The target was the hydrogenase expression factor HybG from Clostridium.

Target sequence: MCLAVPGEVLKISDCRGVVKVGNLKREVFMHLVPEVKIGQYVLIHAGCAIEIIDEKAAKETLEILRKLSDD

Starting minibinder sequence: PSPLERAIARILRREIRRIIDEMIAFAERENVEAPEARRKLEQLKRDLESMSLRMLEKMLKWVRIVRERGEMREYIRVLIAQ

Folding the sequences together gives this model.
């Protein structure tokens, strides 16, 4: 199953970044989204940010994923 | 998907798998956590079967960037840490 997860960009340096996914921080590559800014949300797959997504949509997706993990 | 879209997806998967196999060979040759690297990269190859055409295009662009910039070691370490 291929699952891309949203995360909030906390830090960016040299086409790399740190992204918050729930309570976890993940290092990711930002080469596919060079315009990304700190505070924006991205979809992540296999260590790479694949696109920038809307904050509201990202938060809704994260809440759904959080609820699934509580079950 | 259309017959054309299916044909394009097959081509993209083949090209992505070829580059992933280069990464596996690199990890084994250079001792970059080779058993874990192989496991993660083999899983990534399996994931290709469920990717949309749009996602396959992004993945091909990404793996080509990794190869072109000589960043296989760095990418493998990030992938393993996921």
């Amino acid at each position: 199953m291929c699952l891309a997860v949203p995360g909030e960009v906390l830090k960016i340096s040299d086409c790399r970044g740190v992204v918050k996914v729930g309570n976890l921080k993940r290092e990711v590559f930002m080469h596919l989204v060079p315009e990304v800014k700190i505070g924006q949300y991205v979809l992540i797959h296999a260590g790479c940010a694949i696109e920038i997504i809307d904050e509201k949509a990202a938060k809704e997706t994260l809440e759904i994923l959080r609820k699934l993990s509580d079950d | 998907p259309s017959p054309l879209e299916r044909a394009i997806a097959r081509i993209l998967r083949r090209e992505i798998r070829r580059i992933i196999d280069e990464m596996i060979a690199f990890a084994e040759r250079e001792n970059v956590e080779a058993p874990e690297a192989r496991r993660k990269l083999e899983q990534l190859k399996r994931d290709l079967e469920s990717m949309s055409l749009r996602m396959l295009e992004k993945m091909l662009k990404w793996v080509r960037i990794v190869r072109e910039r000589g960043e296989m070691r760095e990418y493998i370490r990030v992938l393993i840490a996921q």

All structures and binding effects were computed rather than measured, and these predictions may be mistaken.

## Candidate 1: L79T

The L79T variant was assessed first, and its predicted binding was weaker than that of the starting design, which remained the incumbent. Leu79, in helix 4 of the binder, had rested against the target's Ala46. With threonine, the complex could not be modelled reliably. A shorter, more polar side chain probably covered this small nonpolar spot less well.

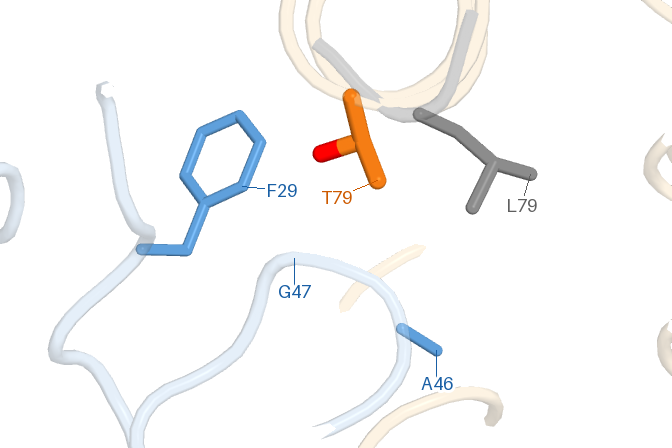
The L79T substitution, with the old side chain in gray, the new one in orange, and target residues Phe29, Ala46 and Gly47 in blue. The close-ups each come from a single predicted structure, whose polar contacts are dashed; some don't hold up in repeat predictions, and the text doesn't count them.

## Candidate 2: I8R

I8R left the design a stronger predicted binder and was carried forward. Neither isoleucine nor arginine at this helix 1 position made a stable contact with the target, and elsewhere the binder's Met51 lost touch with the target's Cys2. The contacts did not explain the gain.

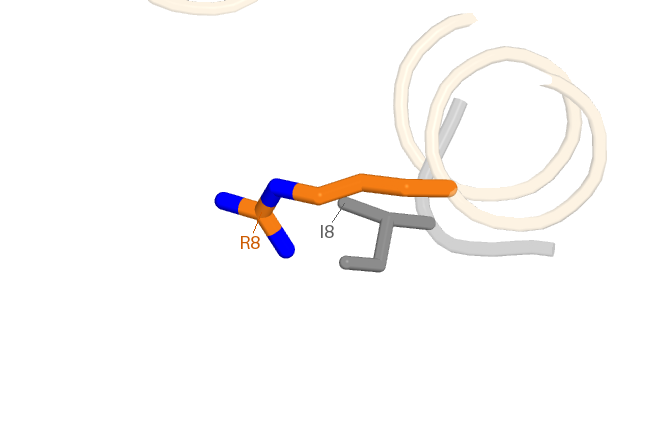
The I8R substitution, with no target residue near enough to be drawn.

## Candidate 3: S50M

The binder bearing S50M was predicted to hold the target about as well as the incumbent. Ser50, in binder helix 2, had no steady partner across the interface, whereas the longer methionine reached the target's Cys2. The added contact brought no evident benefit, and serine was kept.

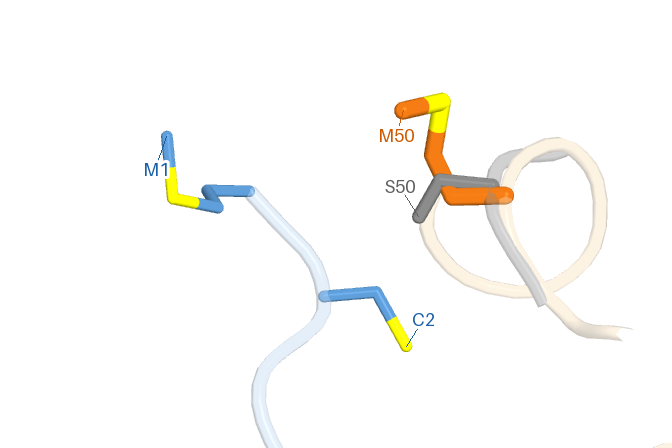
The S50M substitution beside target residues Met1 and Cys2.

## Candidate 4: M59V

For the M59V variant, computed binding was stronger than the incumbent's, and the substitution was adopted. Met59, in binder helix 3, had only grazed the target's His45 and Ile50, and valine made no lasting contact at all.

The surrounding contacts shifted, however. The binder's Met51 regained the target's Cys2, and binder residues Met55 and Trp62 settled against the target's His45. In exchange, Trp62 left the target's Phe29 and His31, and the binder's Arg69 lost its hydrogen bond to that same histidine. The shorter side chain may have helped indirectly, by giving its neighbours room to repack.

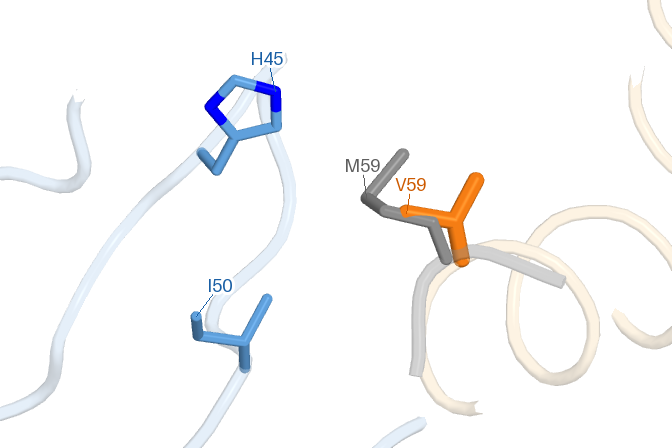
The M59V substitution with target residues His45 and Ile50.

## Candidate 5: V78W

V78W made the design a far weaker binder in the prediction and was discarded. Val78, in binder helix 4, had nestled among the target's Glu27, Phe29 and Gly47, while the tryptophan variant yielded no dependable bound structure. A space that suited valine was probably too tight for a bulky indole ring.

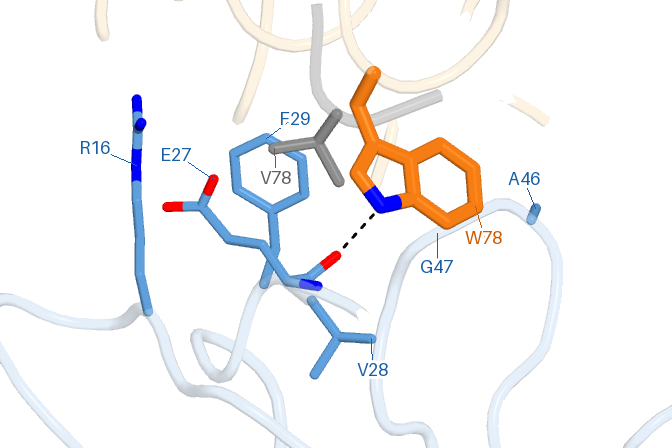
The V78W substitution among target residues Arg16, Glu27, Val28, Phe29, Ala46 and Gly47.

## Candidate 6: K58R

With K58R, the binder was expected to grip the target less well than the incumbent, so lysine stayed. Lys58, in binder helix 3, had donated a hydrogen bond to the backbone of the target's Ile50. Arginine traded this for a salt bridge with the target's Glu51. Since both side chains are positive, the result suggested that reaching the backbone mattered beyond charge alone.

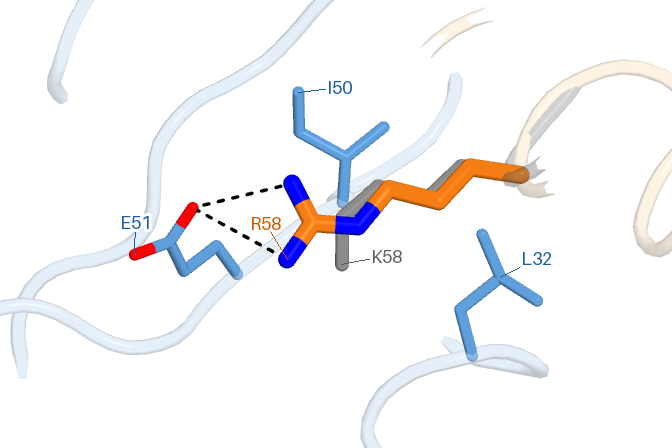
The K58R substitution with target residues Leu32, Ile50 and Glu51.

## Candidate 7: K58D

When the K58D variant was assessed, its predicted binding fell far below the incumbent's, and it was rejected. The substitution removed the amino group that had bonded to the backbone of the target's Ile50, and the binder could no longer be placed with confidence. Aspartate is short and cannot ordinarily donate that hydrogen bond, and its negative charge may also have repelled the target's Glu51.

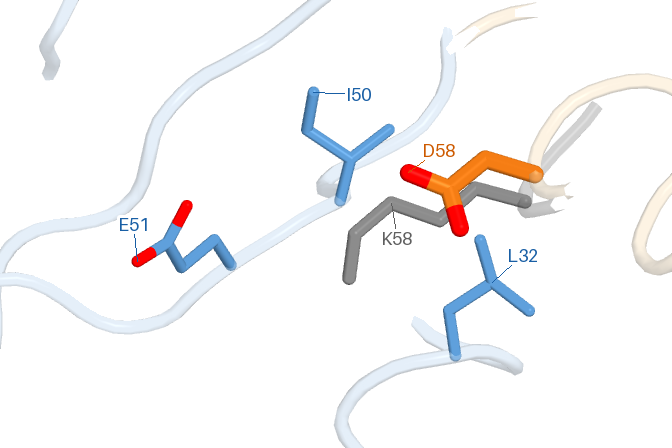
The K58D substitution with target residues Leu32, Ile50 and Glu51.

## Candidate 8: V66R

V66R left the design a much weaker predicted binder, and the incumbent stood. Val66, in binder helix 3, had lain against the ring of the target's Phe29. No trustworthy arrangement of the complex emerged with arginine, whose length and charge were probably hard to accommodate at this nonpolar contact.

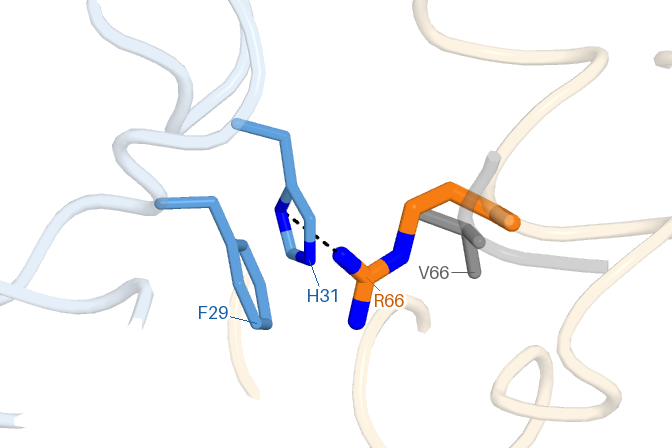
The V66R substitution beside target residues Phe29 and His31.

## Candidate 9: W62F

The binder bearing W62F was predicted to hold the target far better than the incumbent, and replaced it. Trp62, in binder helix 3, had contacted the target's Leu32, His45, Ala46, Cys48 and Ile50. Phenylalanine kept Leu32 and Cys48 but exchanged the others for Phe29 and His31. Elsewhere, the binder's Lys58 gained a salt bridge with the target's Glu51, while binder residues Met51 and Val66 parted from target residues His45 and Phe29, respectively.

The smaller ring probably fitted the patch around the target's Phe29 and Leu32 more comfortably while remaining flat and hydrophobic.

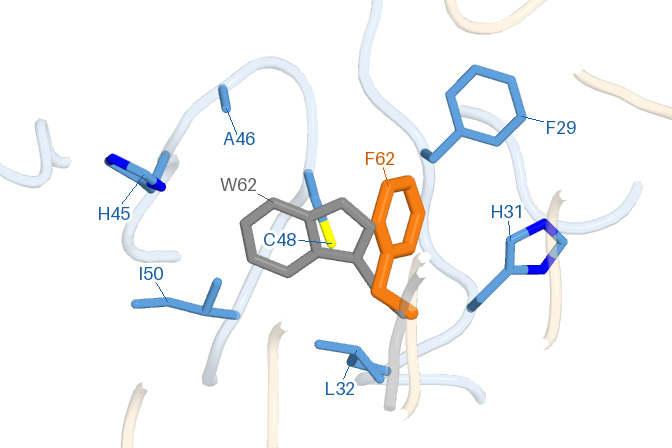
The W62F substitution among target residues Phe29, His31, Leu32, His45, Ala46, Cys48 and Ile50.

## Candidate 10: E71I

Modelled binding of the E71I variant was weaker than that of the new incumbent, and glutamate was retained. Glu71, in binder helix 4, had both leaned on the target's Phe29 and hydrogen-bonded to its His31. Isoleucine preserved only the Phe29 contact. Binder residues Phe62 and Val78 also lost touch with target residues His31 and Gly47, respectively. The polar tip of glutamate thus appeared to supply something that a hydrocarbon could not.

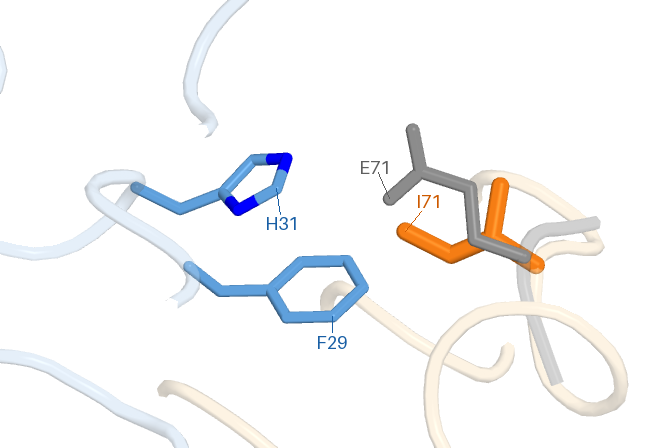
The E71I substitution with target residues Phe29 and His31.

## Candidate 11: F62N

F62N produced a weaker predicted binder and was not kept. Asparagine still touched the target's Leu32 and Cys48 but, unlike phenylalanine, missed Phe29 and His31. The binder's Lys58 lost its salt bridge, and its Met55 left the target's His45. New packing by binder residues Met51, Lys58 and Val66 did not compensate. A small polar amide was presumably a poor match for this largely nonpolar patch.

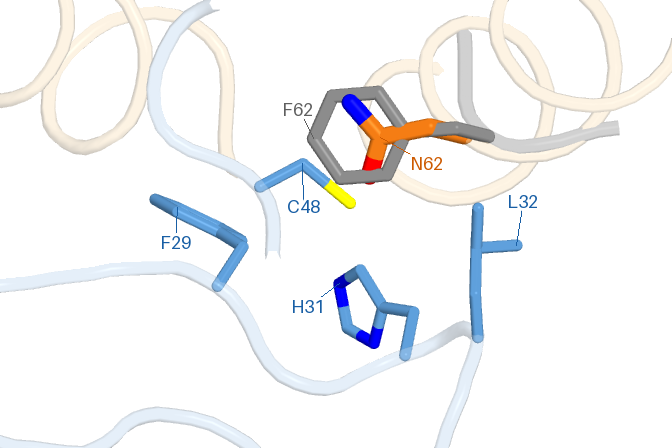
The F62N substitution with target residues Phe29, His31, Leu32 and Cys48.

## Candidate 12: F62A

The binder carrying F62A was computed to attach less well than the incumbent, which stayed in place. Of the target residues that phenylalanine had touched, alanine reached only Leu32. The binder's Met51 picked up the target's His45, but the Lys58 salt bridge again disappeared. A methyl group probably left much of the ring's space unfilled.

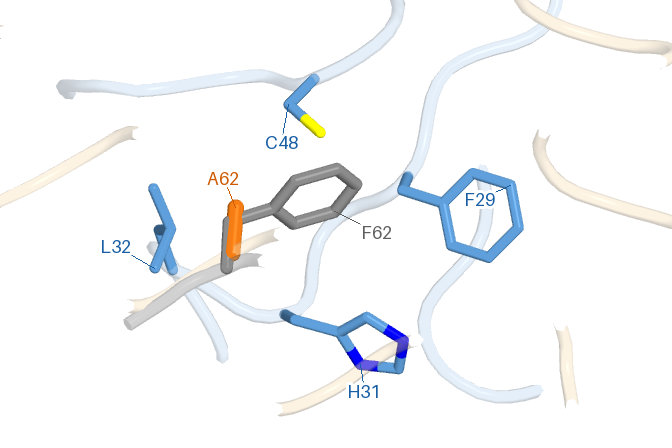
The F62A substitution with target residues Phe29, His31, Leu32 and Cys48.

## Candidate 13: A81E

Predicted binding of the A81E variant was on par with the incumbent's, and the substitution was not adopted. Alanine and glutamate at this position in binder helix 4 each merely brushed the target's Arg26. Introducing an opposite charge was not enough to form a salt bridge.

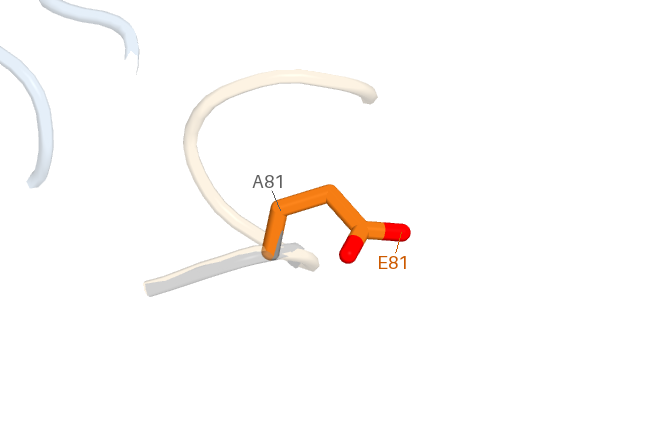
The A81E substitution, with no target residue close enough to appear.

## Candidate 14: E74D

E74D left the design an about equally good binder by prediction, so glutamate stayed. Glu74, in binder helix 4, had lain alongside the target's Arg16, and aspartate kept that contact while adding a salt bridge. Surface ion pairs compete with water and often yield little net energy, which may explain the lack of benefit.

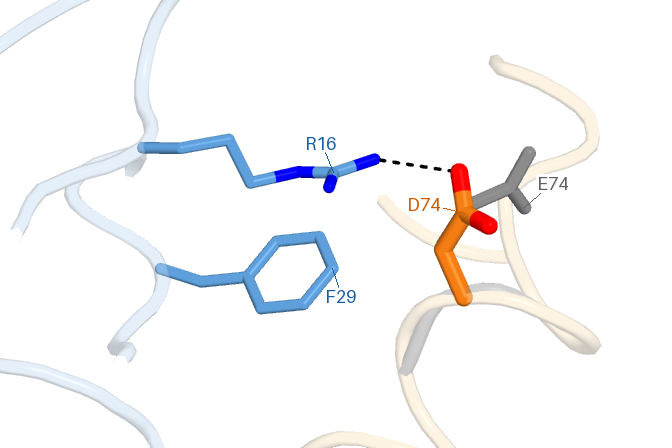
The E74D substitution beside target residues Arg16 and Phe29.

## Candidate 15: Y75V

The binder bearing Y75V was predicted to hold the target far less well than the incumbent and was set aside. Tyr75, in binder helix 4, had pressed against the target's Phe29 and hydrogen-bonded to the backbone of its Ala46. With valine, the bound position was uncertain. Lacking both the ring and the hydroxyl, valine could probably fill neither role.

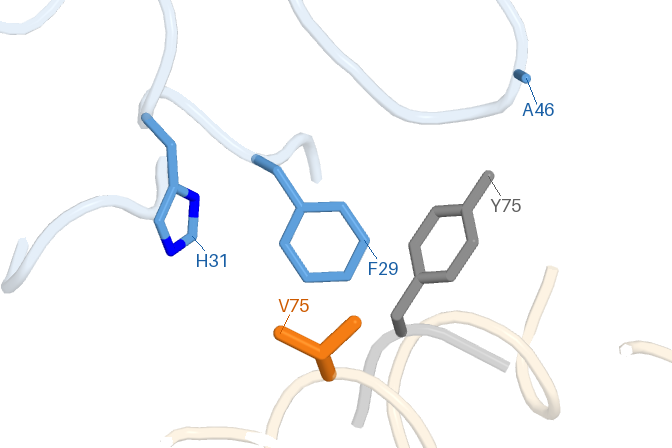
The Y75V substitution with target residues Phe29, His31 and Ala46.

## Candidate 16: F62I

For the F62I variant, computed binding was far weaker than the incumbent's, and phenylalanine was again retained. Isoleucine touched the target's Leu32 and Cys48 but not Phe29 or His31. Binder residues Val66 and Glu74 gained contact with Phe29, the binder's Met51 moved from the target's Cys2 to its His45, and the Lys58 salt bridge was lost.

Hydrophobicity alone seemed insufficient, since isoleucine cost more than asparagine or alanine. Its branch next to the backbone may have fitted awkwardly, although the contacts did not account for the larger penalty.

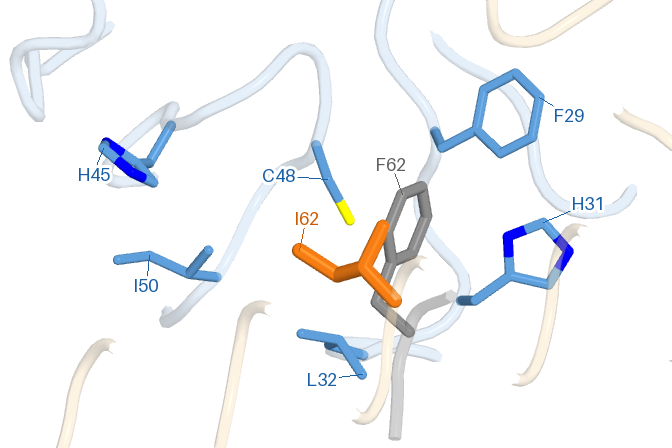
The F62I substitution among target residues Phe29, His31, Leu32, His45, Cys48 and Ile50.

## Candidate 17: R54K

R54K left predicted binding about the same and was not carried forward. Arg54, in binder helix 3, had formed a salt bridge with the target's Glu51, whereas lysine found no steady partner. That bridge appeared dispensable, perhaps because the binder's Lys58 also paired with the same glutamate.

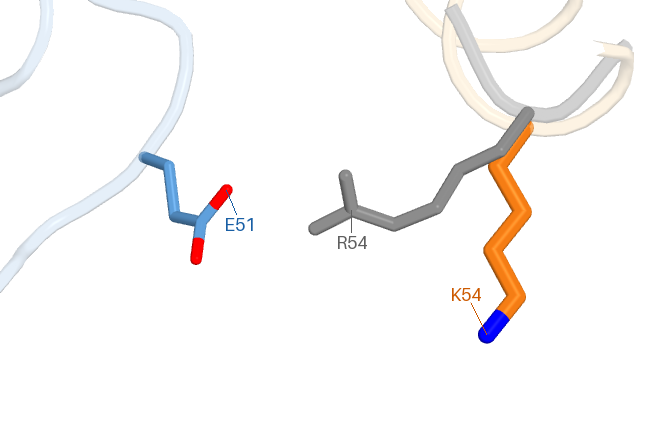
The R54K substitution beside target residue Glu51.

## The final design

The best design overall was I8R/M59V/W62F. It was predicted to bind far better than the starting design, and its interface was modelled with confidence.

Final sequence: PSPLERARARILRREIRRIIDEMIAFAERENVEAPEARRKLEQLKRDLESMSLRMLEKVLKFVRIVRERGEMREYIRVLIAQ

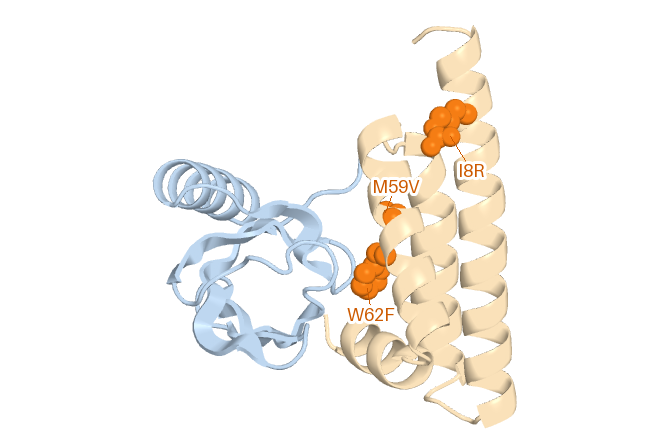
The whole final complex, with the target in pale blue, the binder in pale orange, and the side chains that differ from the start as orange spheres.

## What the target wanted from a binder

The predictions favored an interface carried by binder helices 3 and 4. At binder position 62, phenylalanine was the best residue tried, lying against the target's Phe29, His31, Leu32 and Cys48. The larger tryptophan, the smaller asparagine and alanine, and the branched isoleucine all fared worse. Elsewhere on the binder, the predictions favored compact valines at 66 and 78, leucine at 79 against the target's Ala46, and valine at 59 and arginine at 8, both of which helped without steady target contact.

The favored polar residues made specific hydrogen bonds: binder Lys58 to the backbone of target Ile50, binder Glu71 to target His31, and binder Tyr75 to the backbone of target Ala46, with its ring also meeting Phe29. By comparison, gaining a salt bridge at binder position 74 or losing one at 54 made little predicted difference.

The changes to avoid in the binder, according to the predictions, were great bulk at 78, a long charged side chain at 66, a short polar one at 79, a purely nonpolar one at 71, loss of the ring and hydroxyl at 75, and replacement of Lys58, above all by a negative charge.